Editing an antibody Fv against a DUF4280 protein

The starting design is an antibody Fv whose loops rest on the strands and loops of a DUF4280 domain-containing protein from Bacteroidales.

Target: MDDSYVCSTARIQCSCGDKISTLTVFPDRTVWLTGQPQANISDHTSLKNIAPFGRCHTTAYPPTGAATAAAHGKLTPMPCVPNTPFPWMGGKNDVILKGQPALLKSSTLKCIYGGTITITFDGQK

Starting design: VH: QVQLVQSGAEVKKPGASVKVSCKASGYTFTSYNMHWVRQAPGQGLEWMGYINPKAGDTKYNEKFKGKATMTSDTSASTAYMELSSLRSDDTAVYYCARADEGFYALAYWGQGTTVTVSS VL: DIVMTQSPSTLSASVGDRVTITCKASQSIEDELAWYQQKPGKAPKLLISDASTLQSGVPSRFSGSGSGTEFTLTISSLQPDDFATYFCQQGDMTPLTFGQGTKLEIK

Numbering runs sequentially along each chain. All structures and outcomes here are predictions rather than measurements, and real binding may differ.

Heavy-chain Asn33 and Asn52 hydrogen-bond to target Gln13 and Thr118 respectively, and heavy-chain Lys59 to the backbone of target Ser15 and Gly17. Heavy-chain Glu101 forms a salt bridge with target Lys105, while heavy-chain Asp57 and Tyr104 rest against target Ser15 and Ile20. Light-chain Glu32 pairs with target Arg11, and light-chain residues 92 to 94 meet the target loop carrying Asp18 and Lys19. Each mutant is made from, and compared with, the best design so far, called the template.

1. With light-chain Thr94Ala in place, the binder is predicted to bind far worse. This CDR-L3 threonine shares a backbone-to-backbone hydrogen bond with target Asp18, whereas the mutant cannot be placed reliably. Alanine has the same backbone atoms, so threonine's branched, polar side chain may help shape the loop.

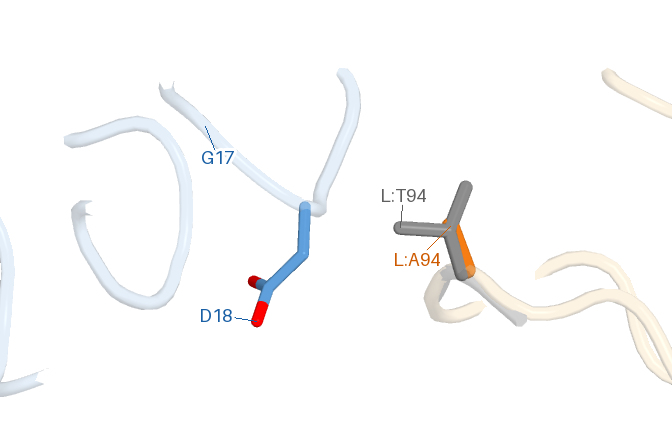
Light-chain Thr94Ala near target Gly17 and Asp18, with the old side chain gray, the new one orange and target residues blue. Dashes in these pictures mark polar contacts in a single prediction; the text goes by what most predictions agree on, which may be fewer bonds.

2. In this model, heavy-chain Tyr50Phe appears to leave binding about the same. Either ring in CDR-H2 only grazes target Gln13, suggesting that the hydroxyl contributes little. The salt bridge from heavy-chain Glu101 to target Lys105 disappears without evident cost. The template keeps tyrosine.

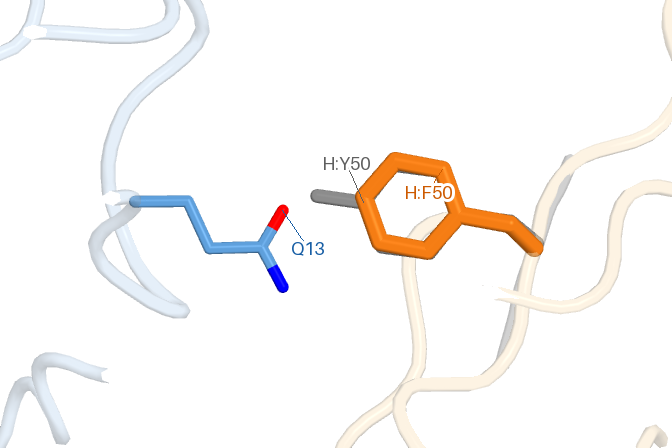
Heavy-chain Tyr50Phe beside target Gln13.

3. Let's talk about light-chain Thr94Arg. It is predicted to hurt binding badly. Where threonine holds the backbone of target Asp18, arginine gives no dependable arrangement to inspect. A long, charged side chain seems no better a substitute than a small one.

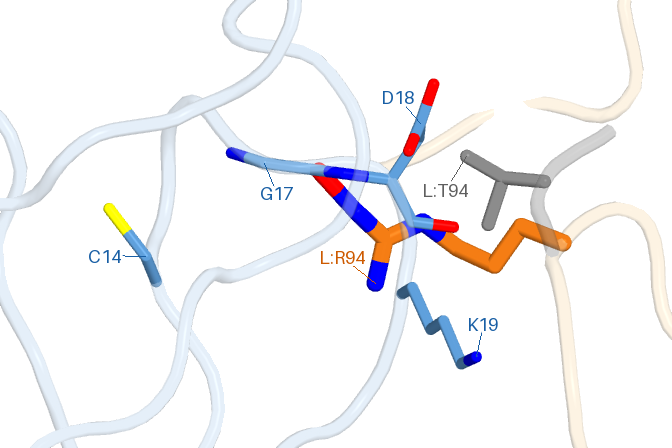
Light-chain Thr94Arg with target Cys14, Gly17, Asp18 and Lys19.

4. With heavy-chain Gly102Phe, expected binding is much weaker. This CDR-H3 glycine lies lightly against target Arg11, Ile20, Thr120 and Phe121. The mutant's placement is uncertain, but a reasonable inference is that the loop passes too close to the target to accommodate a rigid ring.

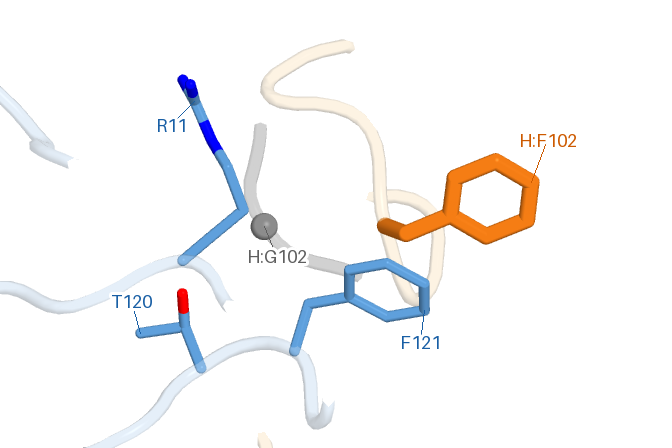
Heavy-chain Gly102Phe with target Arg11, Thr120 and Phe121.

5. As modelled, heavy-chain Asn33Gly leaves the binder far worse at binding. Glycine removes the CDR-H1 amide that hydrogen-bonds to target Gln13, and no trustworthy complex emerges. Both the missing bond and a looser backbone could contribute.

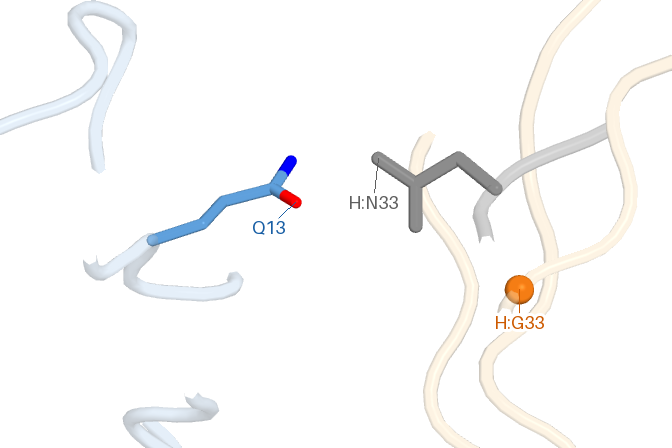
Heavy-chain Asn33Gly beside target Gln13.

6. Consider heavy-chain Phe103Thr. It is predicted to help binding. The CDR-H3 phenylalanine has no consistent target partner, while threonine brushes target Ile20. Elsewhere, heavy-chain Thr28 and Tyr32 gain hydrogen bonds to target Asp2 and Lys105, and light-chain Met93 settles against target Asp18. Shedding an idle ring may let the surrounding loops seat better. This mutant becomes the template.

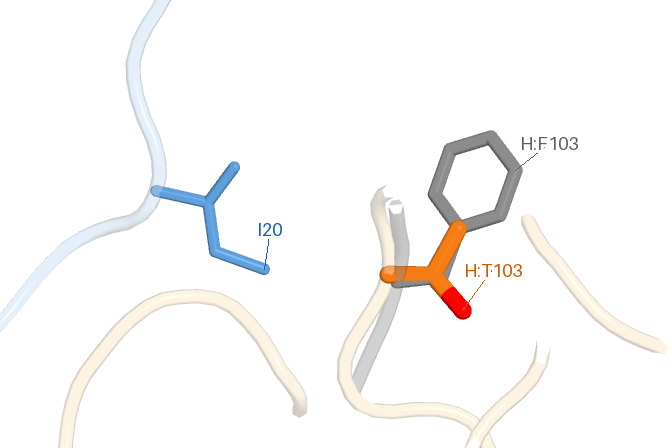
Heavy-chain Phe103Thr beside target Ile20.

7. With heavy-chain Asn52Pro in place, predicted binding is about the same. In the current template this CDR-H2 asparagine only skims target Gln13 and Thr118, and proline makes no lasting contact. Heavy-chain Tyr50 and Tyr104 gain hydrogen bonds to target Gln13, and light-chain Glu30 pairs with target Lys19. However, heavy-chain Tyr32 and Lys54 let go of target Lys105 and Thr108. Gains and losses may cancel, and asparagine stays.

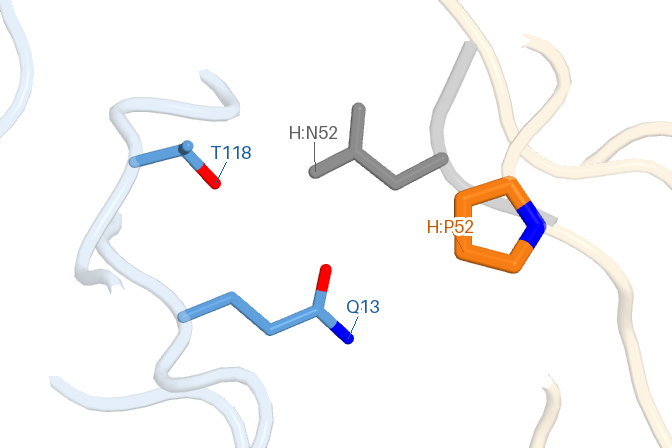
Heavy-chain Asn52Pro with target Gln13 and Thr118.

8. In this model, heavy-chain Glu101Asp leaves the binder neither clearly better nor worse. The shorter CDR-H3 acid keeps the salt bridge to target Lys105 and the packing against target Phe121. It avoids glutamate's closeness to the like charge of target Asp122, but light-chain Met93 loses touch with target Asp18. Either acid seems to serve, and the template is unchanged.

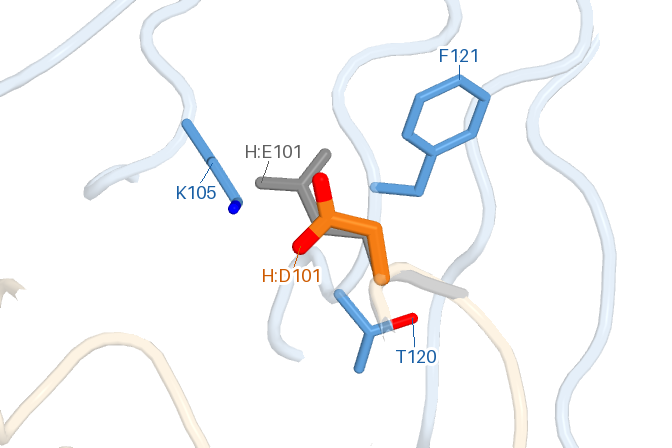
Heavy-chain Glu101Asp with target Lys105, Thr120 and Phe121.

9. Take heavy-chain Gly102Met. It is expected to hurt binding. In this template, glycine's backbone hydrogen-bonds to target Arg11 and to the backbone of target Thr120. Methionine keeps the first bond and presses against target Arg11 and Phe121, but loses the second. Although the backbone of heavy-chain Glu101 picks up target Thr120, heavy-chain Thr28 and Tyr32 lose their hydrogen bonds. As with phenylalanine, bulk probably disturbs a close backbone fit.

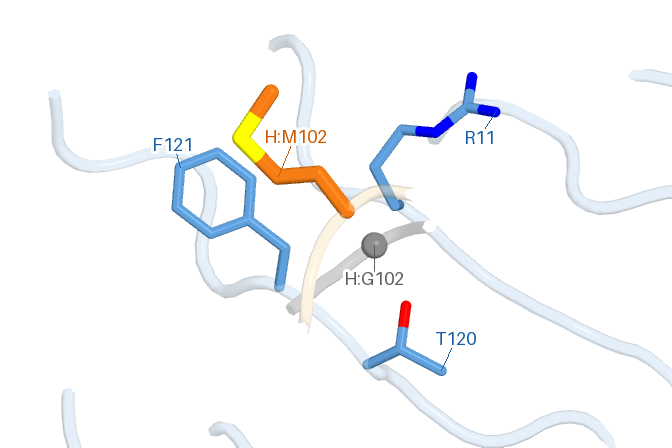
Heavy-chain Gly102Met with target Arg11, Thr120 and Phe121.

10. With light-chain Asp92Glu, computed binding is essentially unchanged. The longer CDR-L3 acid preserves the salt bridge to target Lys19 and adds packing against it. That may be offset by lost contacts from heavy-chain Tyr32 and Lys54 to target Lys105 and Thr108, and from light-chain Met93 to target Asp18. Aspartate stays.

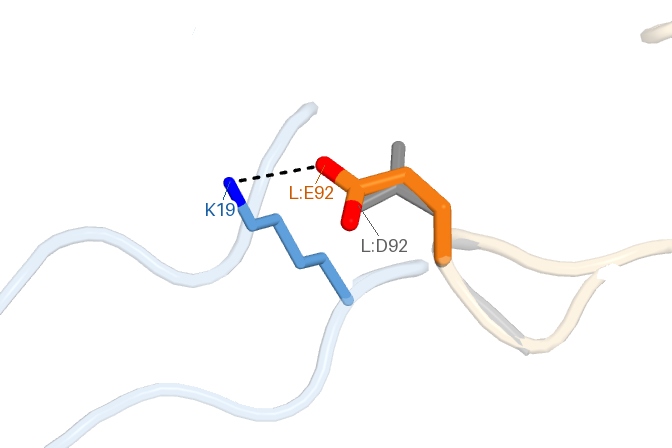
Light-chain Asp92Glu beside target Lys19.

11. In this model, heavy-chain Lys54Arg appears to make the binder better at binding. The CDR-H2 lysine lies against target Thr108, whereas arginine lies against Ser106 in the same target loop. The charge is conserved, so arginine's longer reach and flat guanidinium group may account for the gain. The edit joins the template.

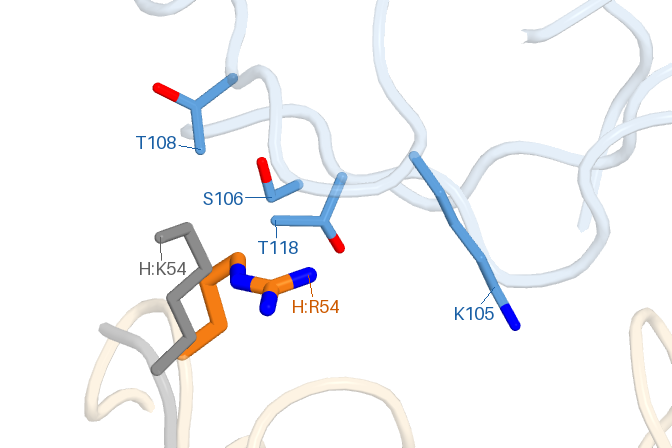
Heavy-chain Lys54Arg with target Lys105, Ser106, Thr108 and Thr118.

12. Let's turn to heavy-chain Thr103Pro. It is predicted to weaken binding sharply. Both residues just graze target Ile20, but neighbouring heavy-chain Gly102 loses its backbone hydrogen bonds to target Arg11 and Thr120. Proline's ring restricts the backbone and probably bends this stretch of CDR-H3 out of alignment. A residue with little contact of its own can still matter through its neighbour.

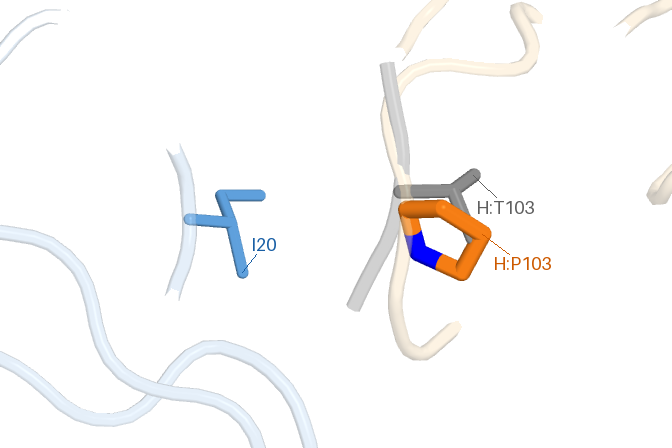
Heavy-chain Thr103Pro beside target Ile20.

13. With heavy-chain Glu101Tyr in place, the binder is expected to bind far worse. Glutamate pairs with target Lys105 and leans on target Phe121, while the mutant finds no convincing position. Aspartate is tolerated here, and mutant 2 loses the salt bridge harmlessly, so the ring's bulk may matter at least as much as the missing charge.

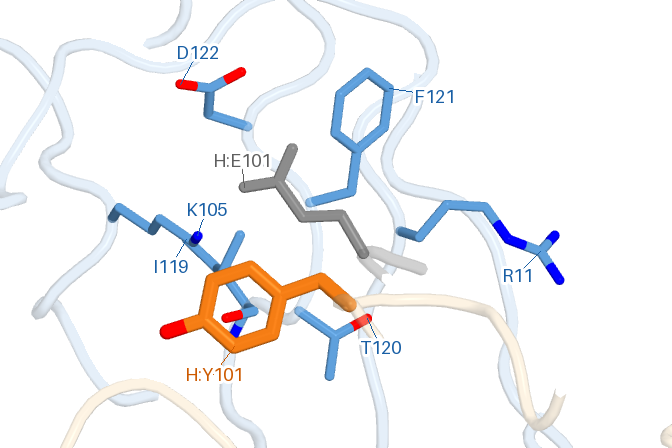
Heavy-chain Glu101Tyr laid onto the template's pose, with target Arg11, Lys105, Thr120, Phe121 and Asp122.

14. Modelled on the current template, light-chain Thr94Arg again leaves binding far worse. Arginine keeps the backbone bond with target Asp18, lies against that residue and adds a hydrogen bond to the backbone of target Gly17. Yet the binder shifts, separating heavy-chain Thr28, Asn33 and Asn52 from target Asp2, Gln13 and Thr118 respectively. The local gains seem to come at the expense of the heavy chain's fit.

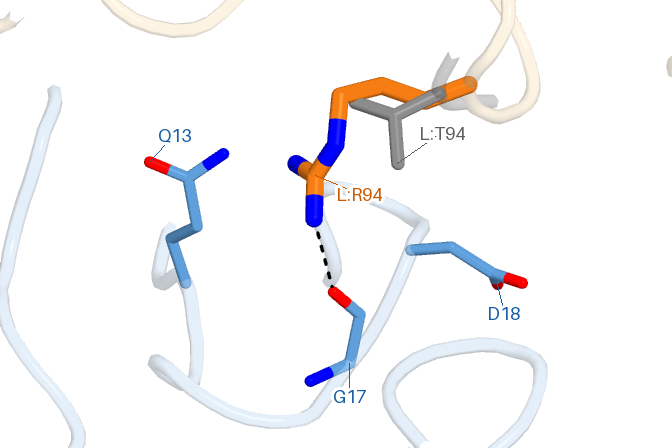
Light-chain Thr94Arg with target Gln13, Gly17 and Asp18.

15. Now consider heavy-chain Ala55Val. It improves predicted binding. Alanine in CDR-H2 touches target Thr116, and valine extends that contact to target Thr118. Its additional methyl groups plausibly fill space over these strand threonines, which offer nonpolar surface as well as hydroxyls. Valine is carried forward.

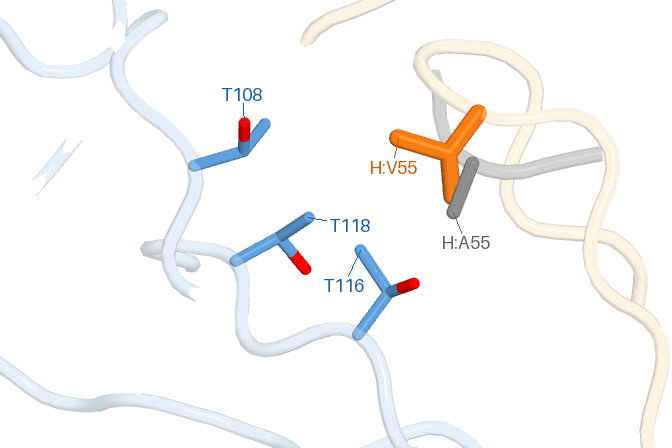
Heavy-chain Ala55Val with target Thr108, Thr116 and Thr118.

16. With heavy-chain Arg54Pro, the binder is predicted to bind worse. Arginine's contact with target Ser106 goes, proline offers no stable replacement, and heavy-chain Val55 comes away from target Thr118. Proline lacks the reach of lysine or arginine and may also reshape CDR-H2.

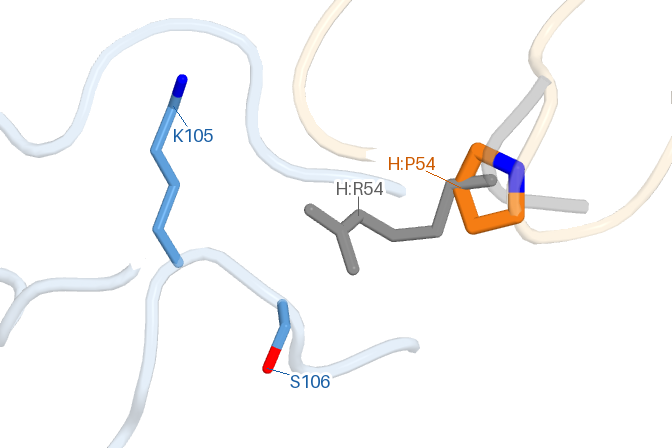
Heavy-chain Arg54Pro with target Lys105 and Ser106.

17. In this model, light-chain Met93Arg appears to leave binding much as it is. Both side chains lie against target Asp18 and Lys19, but arginine brings positive charge near target Lys19 and Arg55. Its long stem apparently substitutes for methionine's, with no evident net penalty from the charge. The template keeps methionine.

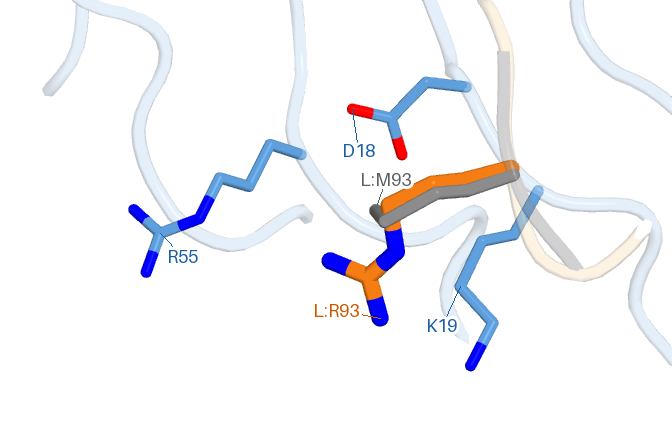
Light-chain Met93Arg with target Asp18, Lys19 and Arg55.

The best design overall is mutant 15, which combines heavy-chain Phe103Thr, Lys54Arg and Ala55Val. It is predicted to bind far better than the start, and its interface is modelled with confidence.

Final design: VH: QVQLVQSGAEVKKPGASVKVSCKASGYTFTSYNMHWVRQAPGQGLEWMGYINPRVGDTKYNEKFKGKATMTSDTSASTAYMELSSLRSDDTAVYYCARADEGTYALAYWGQGTTVTVSS VL: DIVMTQSPSTLSASVGDRVTITCKASQSIEDELAWYQQKPGKAPKLLISDASTLQSGVPSRFSGSGSGTEFTLTISSLQPDDFATYFCQQGDMTPLTFGQGTKLEIK

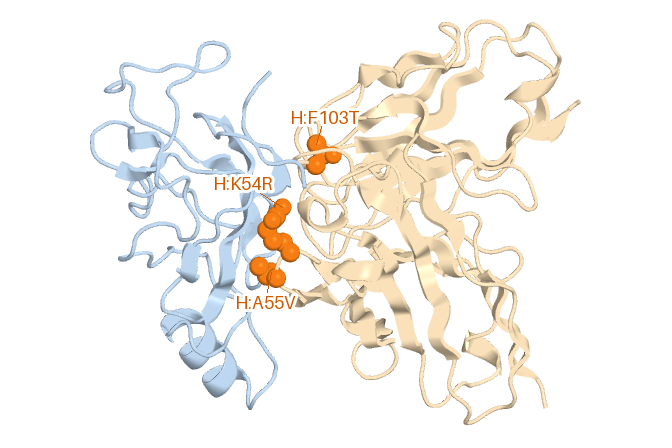
The whole final complex, with the target pale blue, the binder pale orange and side chains that differ from the start as orange spheres.

For this target, the predictions favor close backbone contact supported by compact residues: glycine at heavy-chain 102 against target Arg11 and Thr120, and threonine at light-chain 94 against target Asp18. They also favor asparagine at heavy-chain 33 for target Gln13, either acid at heavy-chain 101 beside target Lys105, and threonine at heavy-chain 103. In CDR-H2, they prefer a long arginine at heavy-chain 54 reaching target Ser106 and a branched valine at heavy-chain 55 covering target Thr116 and Thr118. Near target Lys19 there is more latitude, with either acid serving at light-chain 92 and methionine or arginine at light-chain 93.

The predictions disfavor bulk at heavy-chain 102, tyrosine at heavy-chain 101, glycine at heavy-chain 33, and alanine or arginine at light-chain 94. Proline is tolerated at heavy-chain 52 but is best avoided at heavy-chain 54 and 103, where it also disrupts the next residue's contacts.